Nanobody design against Helicobacter BioV

Target, the pimelyl-ACP methyl ester esterase BioV: MRFFSGFGFVNESVLFEEWLLKGAYDVSGFSMGAIKAIEYAYNEILQQRRINSLLLFSPCMLAHKSLAFKRLQLSSFQKDPQSYMDNFYQEVGLSAQLERFKKEGSLEELEFLLNYKYSDSIIRLLLEKGVKIEVFIGLKDKITDIQALLEFFMPLVQVWQFKDCNHLLQKS

Starting nanobody: QVQLVESGGGLVRTGGSLRLSCAASGSGPKNLRMKWYRQAPGLQREWIATIFSEGLTLYASSVEGRFTGSRENEETVYLYLNNLEPEDTAVYYCEVPDRREGKSYWGQGTQVTVSS

Predicted structure:
């Protein structure tokens, strides 16, 4: 099993263990890590290697946000990374019990997640090659654009929606 | 299918302590995430703790600092109830969710009664 961590997180895969698959060809990712998991699976499939499943937890979708919004995020991070991360964790809904999973993000990671455009053709290719794809979304998630995620993923794959869950798929 | 058995309930005085256990058996996934709930008379079941496979435990705010969860092995978890209050009187249940089959496995419950 290969797991890709989210922006600002490390070792958090245990939080999703209810859903995780443990096979050598099972791939998953959380938040920014969902993007990395898609790209990893795509690259493996292009090289004619096997991927069995792709599990995407709270994918981060922000590329459609205004240039002004993106510039504010990047400038705020550059000015004071610690304060930016503190606000980020508050918006995630990170409880004190989960602080062990914190890892300060980088400007490069933030720029990547703010500008990543999901490709319907990549998802369709993965499905064509037999990859089983599932997406997991908390409806109380304040980090990503839930409506944009649903509009993109619902026509393509199975999407699990959790009414009372935040970005970490925890009840707040 | 997984079968769950809770034990360790009883009658204690305010300020007392108990250890509850939940033992899983049968055929099915190993190393299961196990959740503790309680239900007081006339109330809905309340989530109180989640014990993950690696031993991480999350608590509801109502019990944080007083209750401690631990995992003994793949099949057995404990819930230590400390500084018990009359409001903790309830039937305590463990649950293993199986969301891929669209169901949950529940134990029979164990009664905890806290006298004033």
């Amino acid at each position: 099993m290969r797991f890709f961590s989210g922006f600002g997180f490390v070792n958090e895969s245990v939080l999703f263990e209810e859903w995780l698959l443990k096979g050598a060809y099972d791939v998953s990712g959380f938040s920014m890590g969902a993007i990395k998991a898609i790209e990893y699976a795509y690259n493996e499939i292009l090289q004619q290697r096997r991927i069995n499943s792709l599990l995407l937890f709270s994918p981060c979708m922000l590329a459609h946000k205004s240039l002004a919004f993106k510039r504010l995020q990047l400038s705020s991070f550059q000015k004071d990374p610690q304060s930016y991360m503190d606000n980020f964790y508050q918006e995630v809904g990170l409880s004190a019990q989960l602080e062990r999973f914190k890892k300060e993000g980088s400007l490069e990671e933030l720029e990547f997640l703010l500008n990543y455009k999901y490709s319907d053709s990549i998802i369709r290719l993965l499905l064509e090659k037999g990859v089983k794809i599932e997406v997991f979304i908390g409806l109380k998630d304040k980090i990503t654009d839930i409506q944009a995620l649903l509009e993109f993923f619902m026509p393509l794959v199975q999407v699990w929606q959790f009414k009372d869950c935040n970005h970490l798929l925890q009840k707040s | 299918q997984v079968q769950l058995v809770e034990s360790g309930g009883g009658l204690v005085r305010t300020g007392g302590s108990l250890r509850l256990s939940c033992a899983a058996s049968g055929s099915g996934p190993k190393n299961l995430r196990m959740k503790w709930y309680r239900q007081a008379p006339g109330l809905q079941r309340e989530w109180i703790a989640t014990i993950f496979s690696e031993g991480l435990t999350l608590y509801a705010s109502s019990v944080e600092g007083r209750f401690t969860g631990s995992r003994e092995n793949e099949e057995t978890v404990y819930l230590y109830l400390n500084n018990l209050e009359p409001e903790d009187t309830a039937v305590y249940y463990c649950e293993v969710p199986d969301r891929r089959e669209g169901k949950s496995y529940w134990g029979q419950g164990t009664q905890v009664t806290v006298s004033s």

The site on BioV includes two helical stretches. One carries Val14, Leu15, the acidic pair Glu17 and Glu18, and Trp19, and meets all three of the binder's CDR loops. The other, from Gln97 to Phe101, mainly faces CDR2. Numbering is sequential along each chain and follows no antibody scheme. None of these binders has been made or assayed; all structures and outcomes are computed.

Trial 1. F52Y/R100G ranks higher than the starting design. Binder Tyr52 keeps the ring's contacts with target Val14, Leu15 and Glu17 and adds a hydrogen bond to Gln170. Gly100 gives up target Leu21 and a salt bridge to Glu134, which now pairs with binder Arg99. The new hydroxyl plausibly helps, but the two edits cannot be separated.

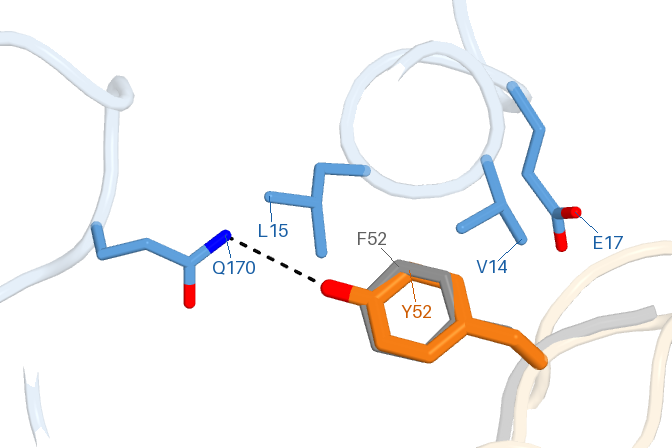
F52Y beside target Val14, Leu15, Glu17 and Gln170, with the old side chain gray, the new one orange and the target blue. The close-ups each come from a single predicted structure, whose polar contacts are dashed; only those that persist from model to model count as bonds in the text.

Trial 2. With F52Y/R100G carried forward, Y52W/S53G/R99W makes the design far less likely to bind, by the model. It cannot be placed reliably. The edits remove side chains that bond to target Gln170, Glu17 and Glu134, and tryptophan's bulk may be a poor substitute for such polar links.

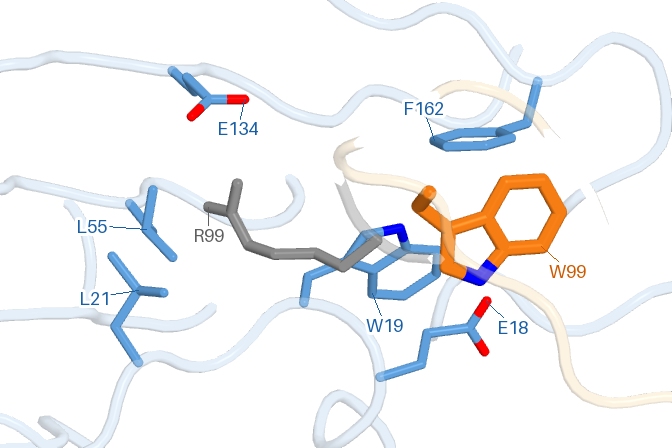
R99W laid onto the earlier pose, near target Trp19, Leu21 and Glu134.

Trial 3. Y52L/L56P/T57N ranks far worse than the best design so far. No dependable pose emerges. Leucine cannot form binder Tyr52's hydrogen bond, and proline may distort CDR2 where Leu56 rests against target Arg100 and Phe101. Binder Thr57 has only a glancing contact with target Gln97 to lose.

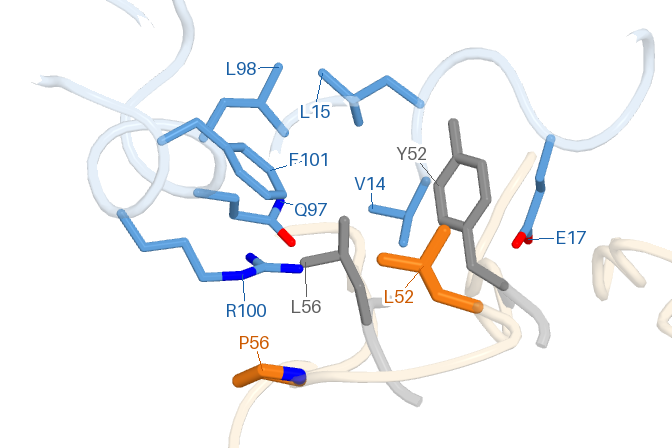
Y52L/L56P near target Val14, Leu15, Arg100 and Phe101.

Trial 4. With Y52L/E54T/L56I, the modelled interaction gets much weaker. Its geometry is uncertain. Binder Glu54, which lies against target Val14, is shortened, and position 56 branches closer to the backbone. Losing Tyr52 is again a possible cause, though not an isolated one.

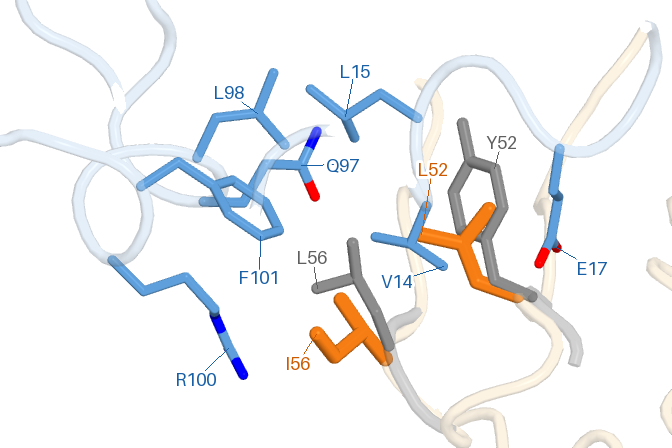
Y52L/L56I near target Val14, Glu17, Arg100 and Phe101.

Trial 5. L32D/Y59W/R99Y ranks far lower. The model settles on no clear pose. Binder Asp32 would bring negative charge near target Glu17, while Tyr99 cannot keep the salt bridge to Glu134, so charge may be at fault. Binder Tyr59 bonds to target Gln97 through its backbone, making that edit harder to interpret.

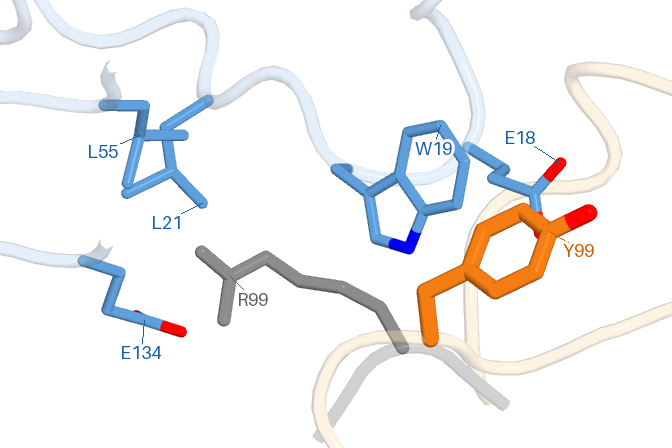
R99Y laid onto the earlier pose, near target Glu18, Trp19 and Glu134.

Trial 6. S53N/L56I leaves the design much less likely to bind, by the model. Although both edits look conservative, no trustworthy placement results. Binder Ser53 holds target Glu17 through both backbone and side chain, an arrangement the longer asparagine may upset. The branching of Ile56 could also contribute.

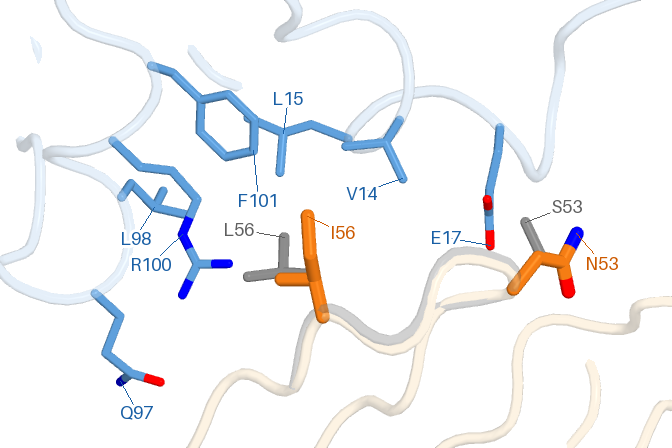
S53N/L56I beside target Glu17, Arg100 and Phe101.

Trial 7. R33V ranks better and is kept. Binder Val33 still sits against target Glu17 and Glu18, but position 33 loses its backbone hydrogen bond to the first and its salt bridge to the second. Binder Lys35 now pairs with Glu18, suggesting that the smaller residue lets a neighbour supply the charge.

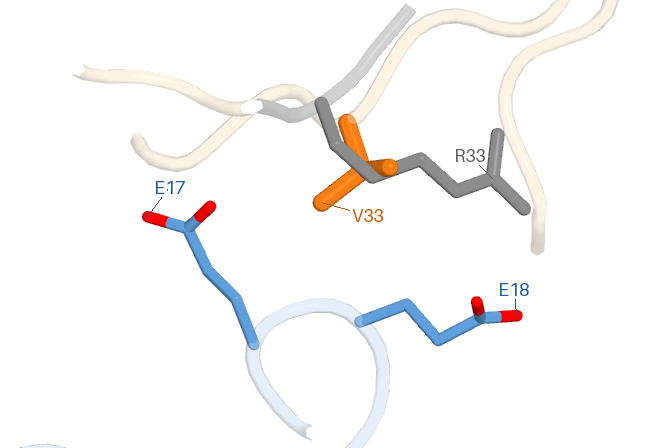
R33V beside target Glu17 and Glu18.

Trial 8. R99I weakens the modelled interaction. Binder Arg99 lies against target Trp19, bonds to its backbone and pairs with Glu134, whereas isoleucine only grazes Glu18, Trp19 and Leu20. This single edit suggests that the position needs arginine's reach and polar tip.

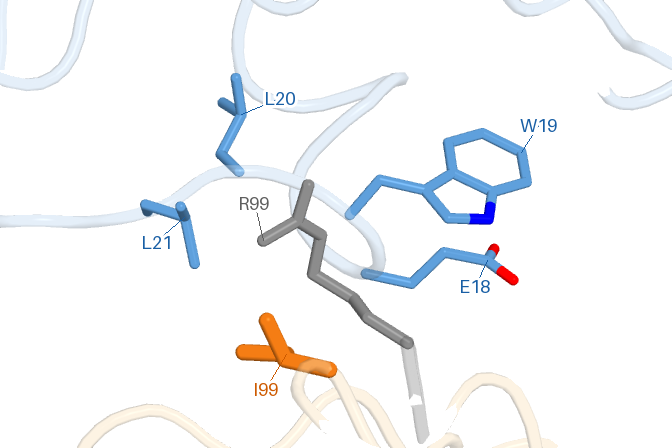
R99I near target Glu18, Trp19 and Leu20, with the old binder laid onto the new pose.

Trial 9. Y52L/S53Y/L58Q ranks far below the best design so far. The pose is unresolved, so only the old contacts offer clues. The edits remove the hydroxyl that reaches target Gln170, put a bulky ring beside Glu17, and make the side chain facing Gln97 and Leu98 polar.

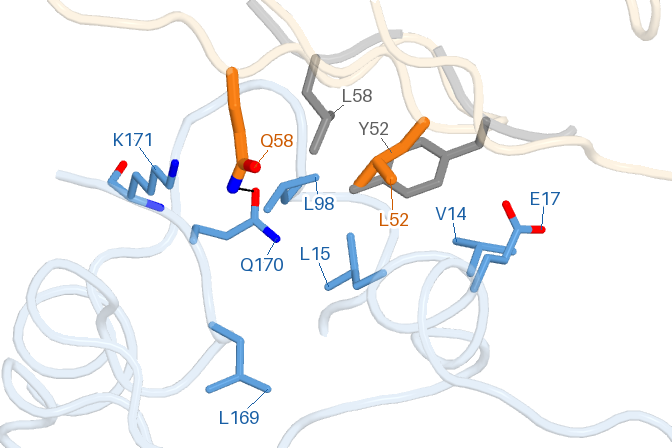
Y52L/L58Q near target Leu15, Leu98 and Gln170.

Trial 10. Under V33K/L56F, the modelled interaction gets far weaker. Binder Lys33 regains the backbone bond to target Glu17 and pairs with Glu18, but binder Lys35 loses its salt bridge. Phe56 touches target Leu98 and Arg100 as well as Phe101. These contacts do not explain so large a drop, though competing lysines or crowding by the ring might.

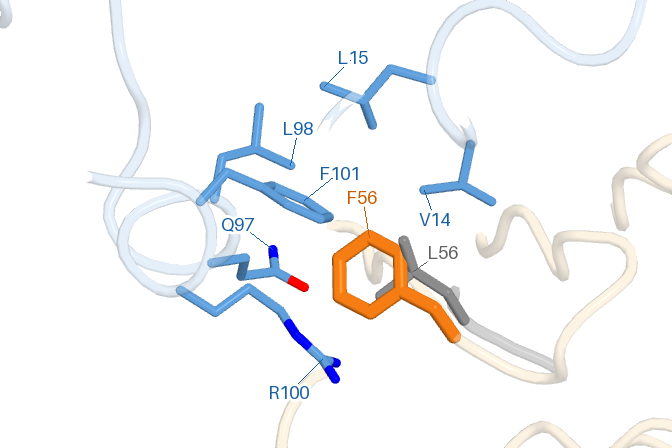
L56F beside target Leu98, Arg100 and Phe101.

Trial 11. K30R leaves the ranking about the same and is not kept. Neither side chain makes a lasting contact with the target, and the charge is unchanged.

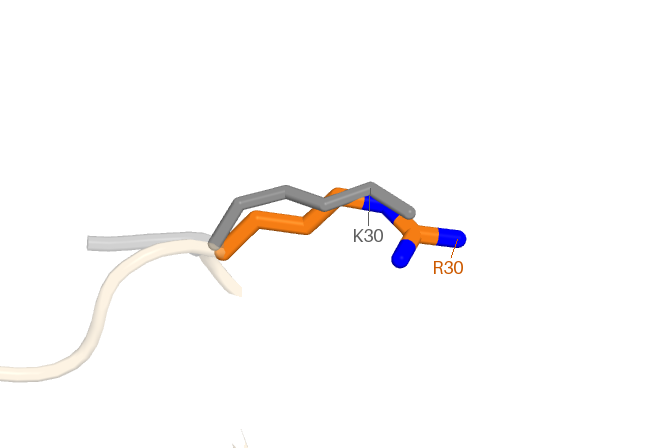
K30R, with no target residue near enough to draw.

Trial 12. V33I ranks about level, so Val33 stays. Isoleucine covers the same target residues, Glu17 and Glu18, suggesting room for another carbon. Binder Tyr52 loses its hydrogen bond to target Gln170 without an evident net cost.

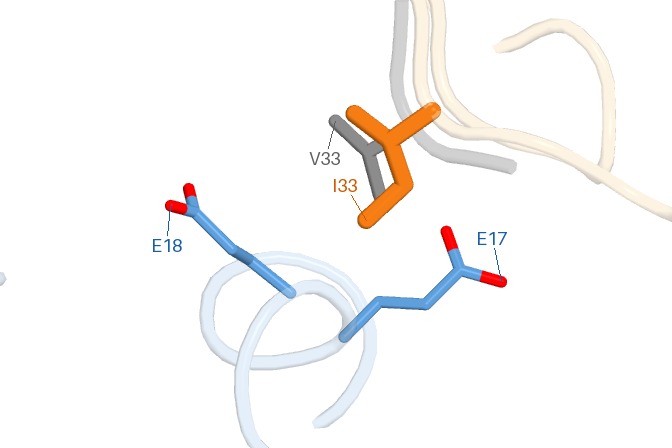
V33I beside target Glu17 and Glu18.

Trial 13. N31V/E54S/G102R is more likely to bind, by the model, and becomes the best design so far. Where glycine makes no stable contact, binder Arg102 lies against target Trp160 and hydrogen-bonds to Gln158. Val31 stays clear of the target, and Ser54 only brushes its Val14. Elsewhere, binder Arg99 gains target Leu21, while Leu56 leaves target Phe101. Arginine's flat, charged tip suits an aromatic ring, making G102R the likeliest contributor, though it is not tested alone.

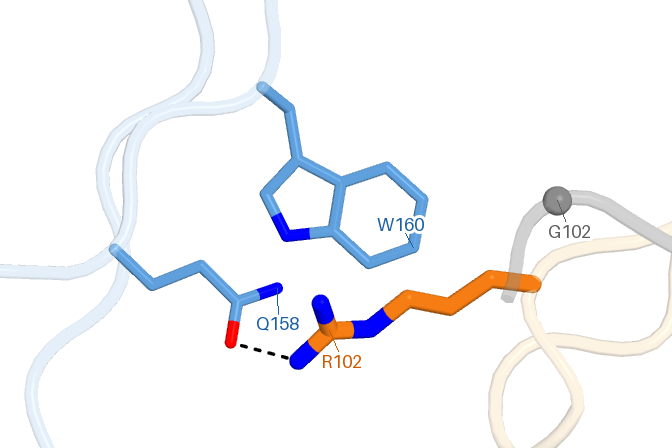
G102R beside target Gln158 and Trp160.

Trial 14. Y52F/L56I/R102Q ranks lower. Binder Phe52 keeps its packing but cannot bond to target Gln170, Ile56 shifts from target Val14 to Arg100, and Gln102 scarcely reaches target Trp160. Binder Arg99 also loses target Leu21. Any of these changes could contribute.

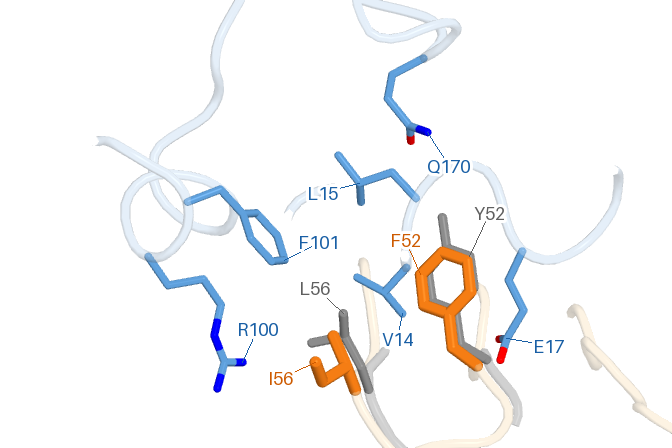
Y52F/L56I near target Val14, Arg100 and Gln170.

Trial 15. M34F/P97R/D98I strengthens the modelled interaction and is kept. Binder Arg97 retains proline's contact with target Glu18 and adds a salt bridge, a plausible but unisolated source of the gain. Ile98 only skims Glu18, and position 34 remains off the interface. Binder Val31 and Leu56 now reach target Glu17 and Phe101 respectively, while Arg99 trades its Trp19 contacts and Leu21 packing for a bond to the backbone of target Leu20.

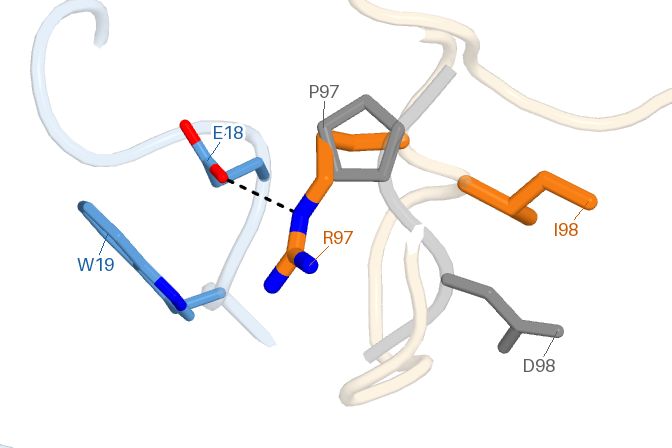
P97R/D98I beside target Glu18 and Trp19.

The best design overall combines the edits of trials 1, 7, 13 and 15. It ranks far higher than the start, with a confidently predicted interface.

Final nanobody: QVQLVESGGGLVRTGGSLRLSCAASGSGPKVLVFKWYRQAPGLQREWIATIYSSGLTLYASSVEGRFTGSRENEETVYLYLNNLEPEDTAVYYCEVRIRGERKSYWGQGTQVTVSS

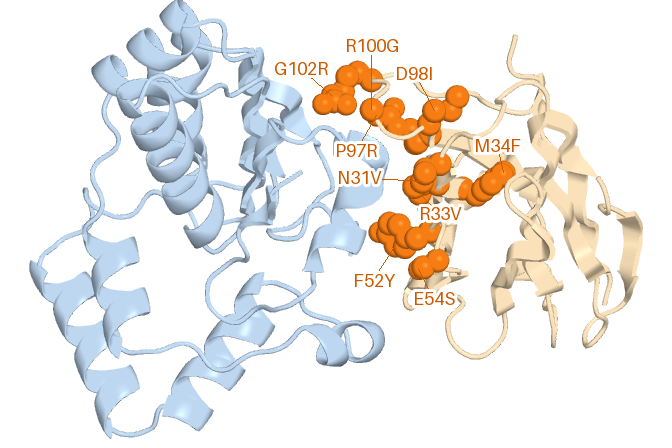
The whole final complex, target pale blue and binder pale orange, with side chains that differ from the start as orange spheres.

The predictions favor well-placed positive charge against this target. Binder Lys35 and Arg97 pair with target Glu18, while position 33 does best with valine or isoleucine. Long, basic side chains also suit positions 99 and 102: in the final design, Arg99 bonds to the backbone of target Leu20 and Leu21, despite nearby Lys22, and Arg102 lies against target Trp19 and Trp160 while pairing with Glu134.

In CDR2, the predictions favor Tyr52 against target Val14, Leu15 and Gln170, the small Ser53 at Glu17, and leucines at 56 and 58 facing target Phe101 and Leu98. Every variant replacing one of these four ranks lower, although always alongside other edits. By the model, the changes to avoid are disturbing this group and exchanging Arg99 for a hydrophobic or aromatic residue.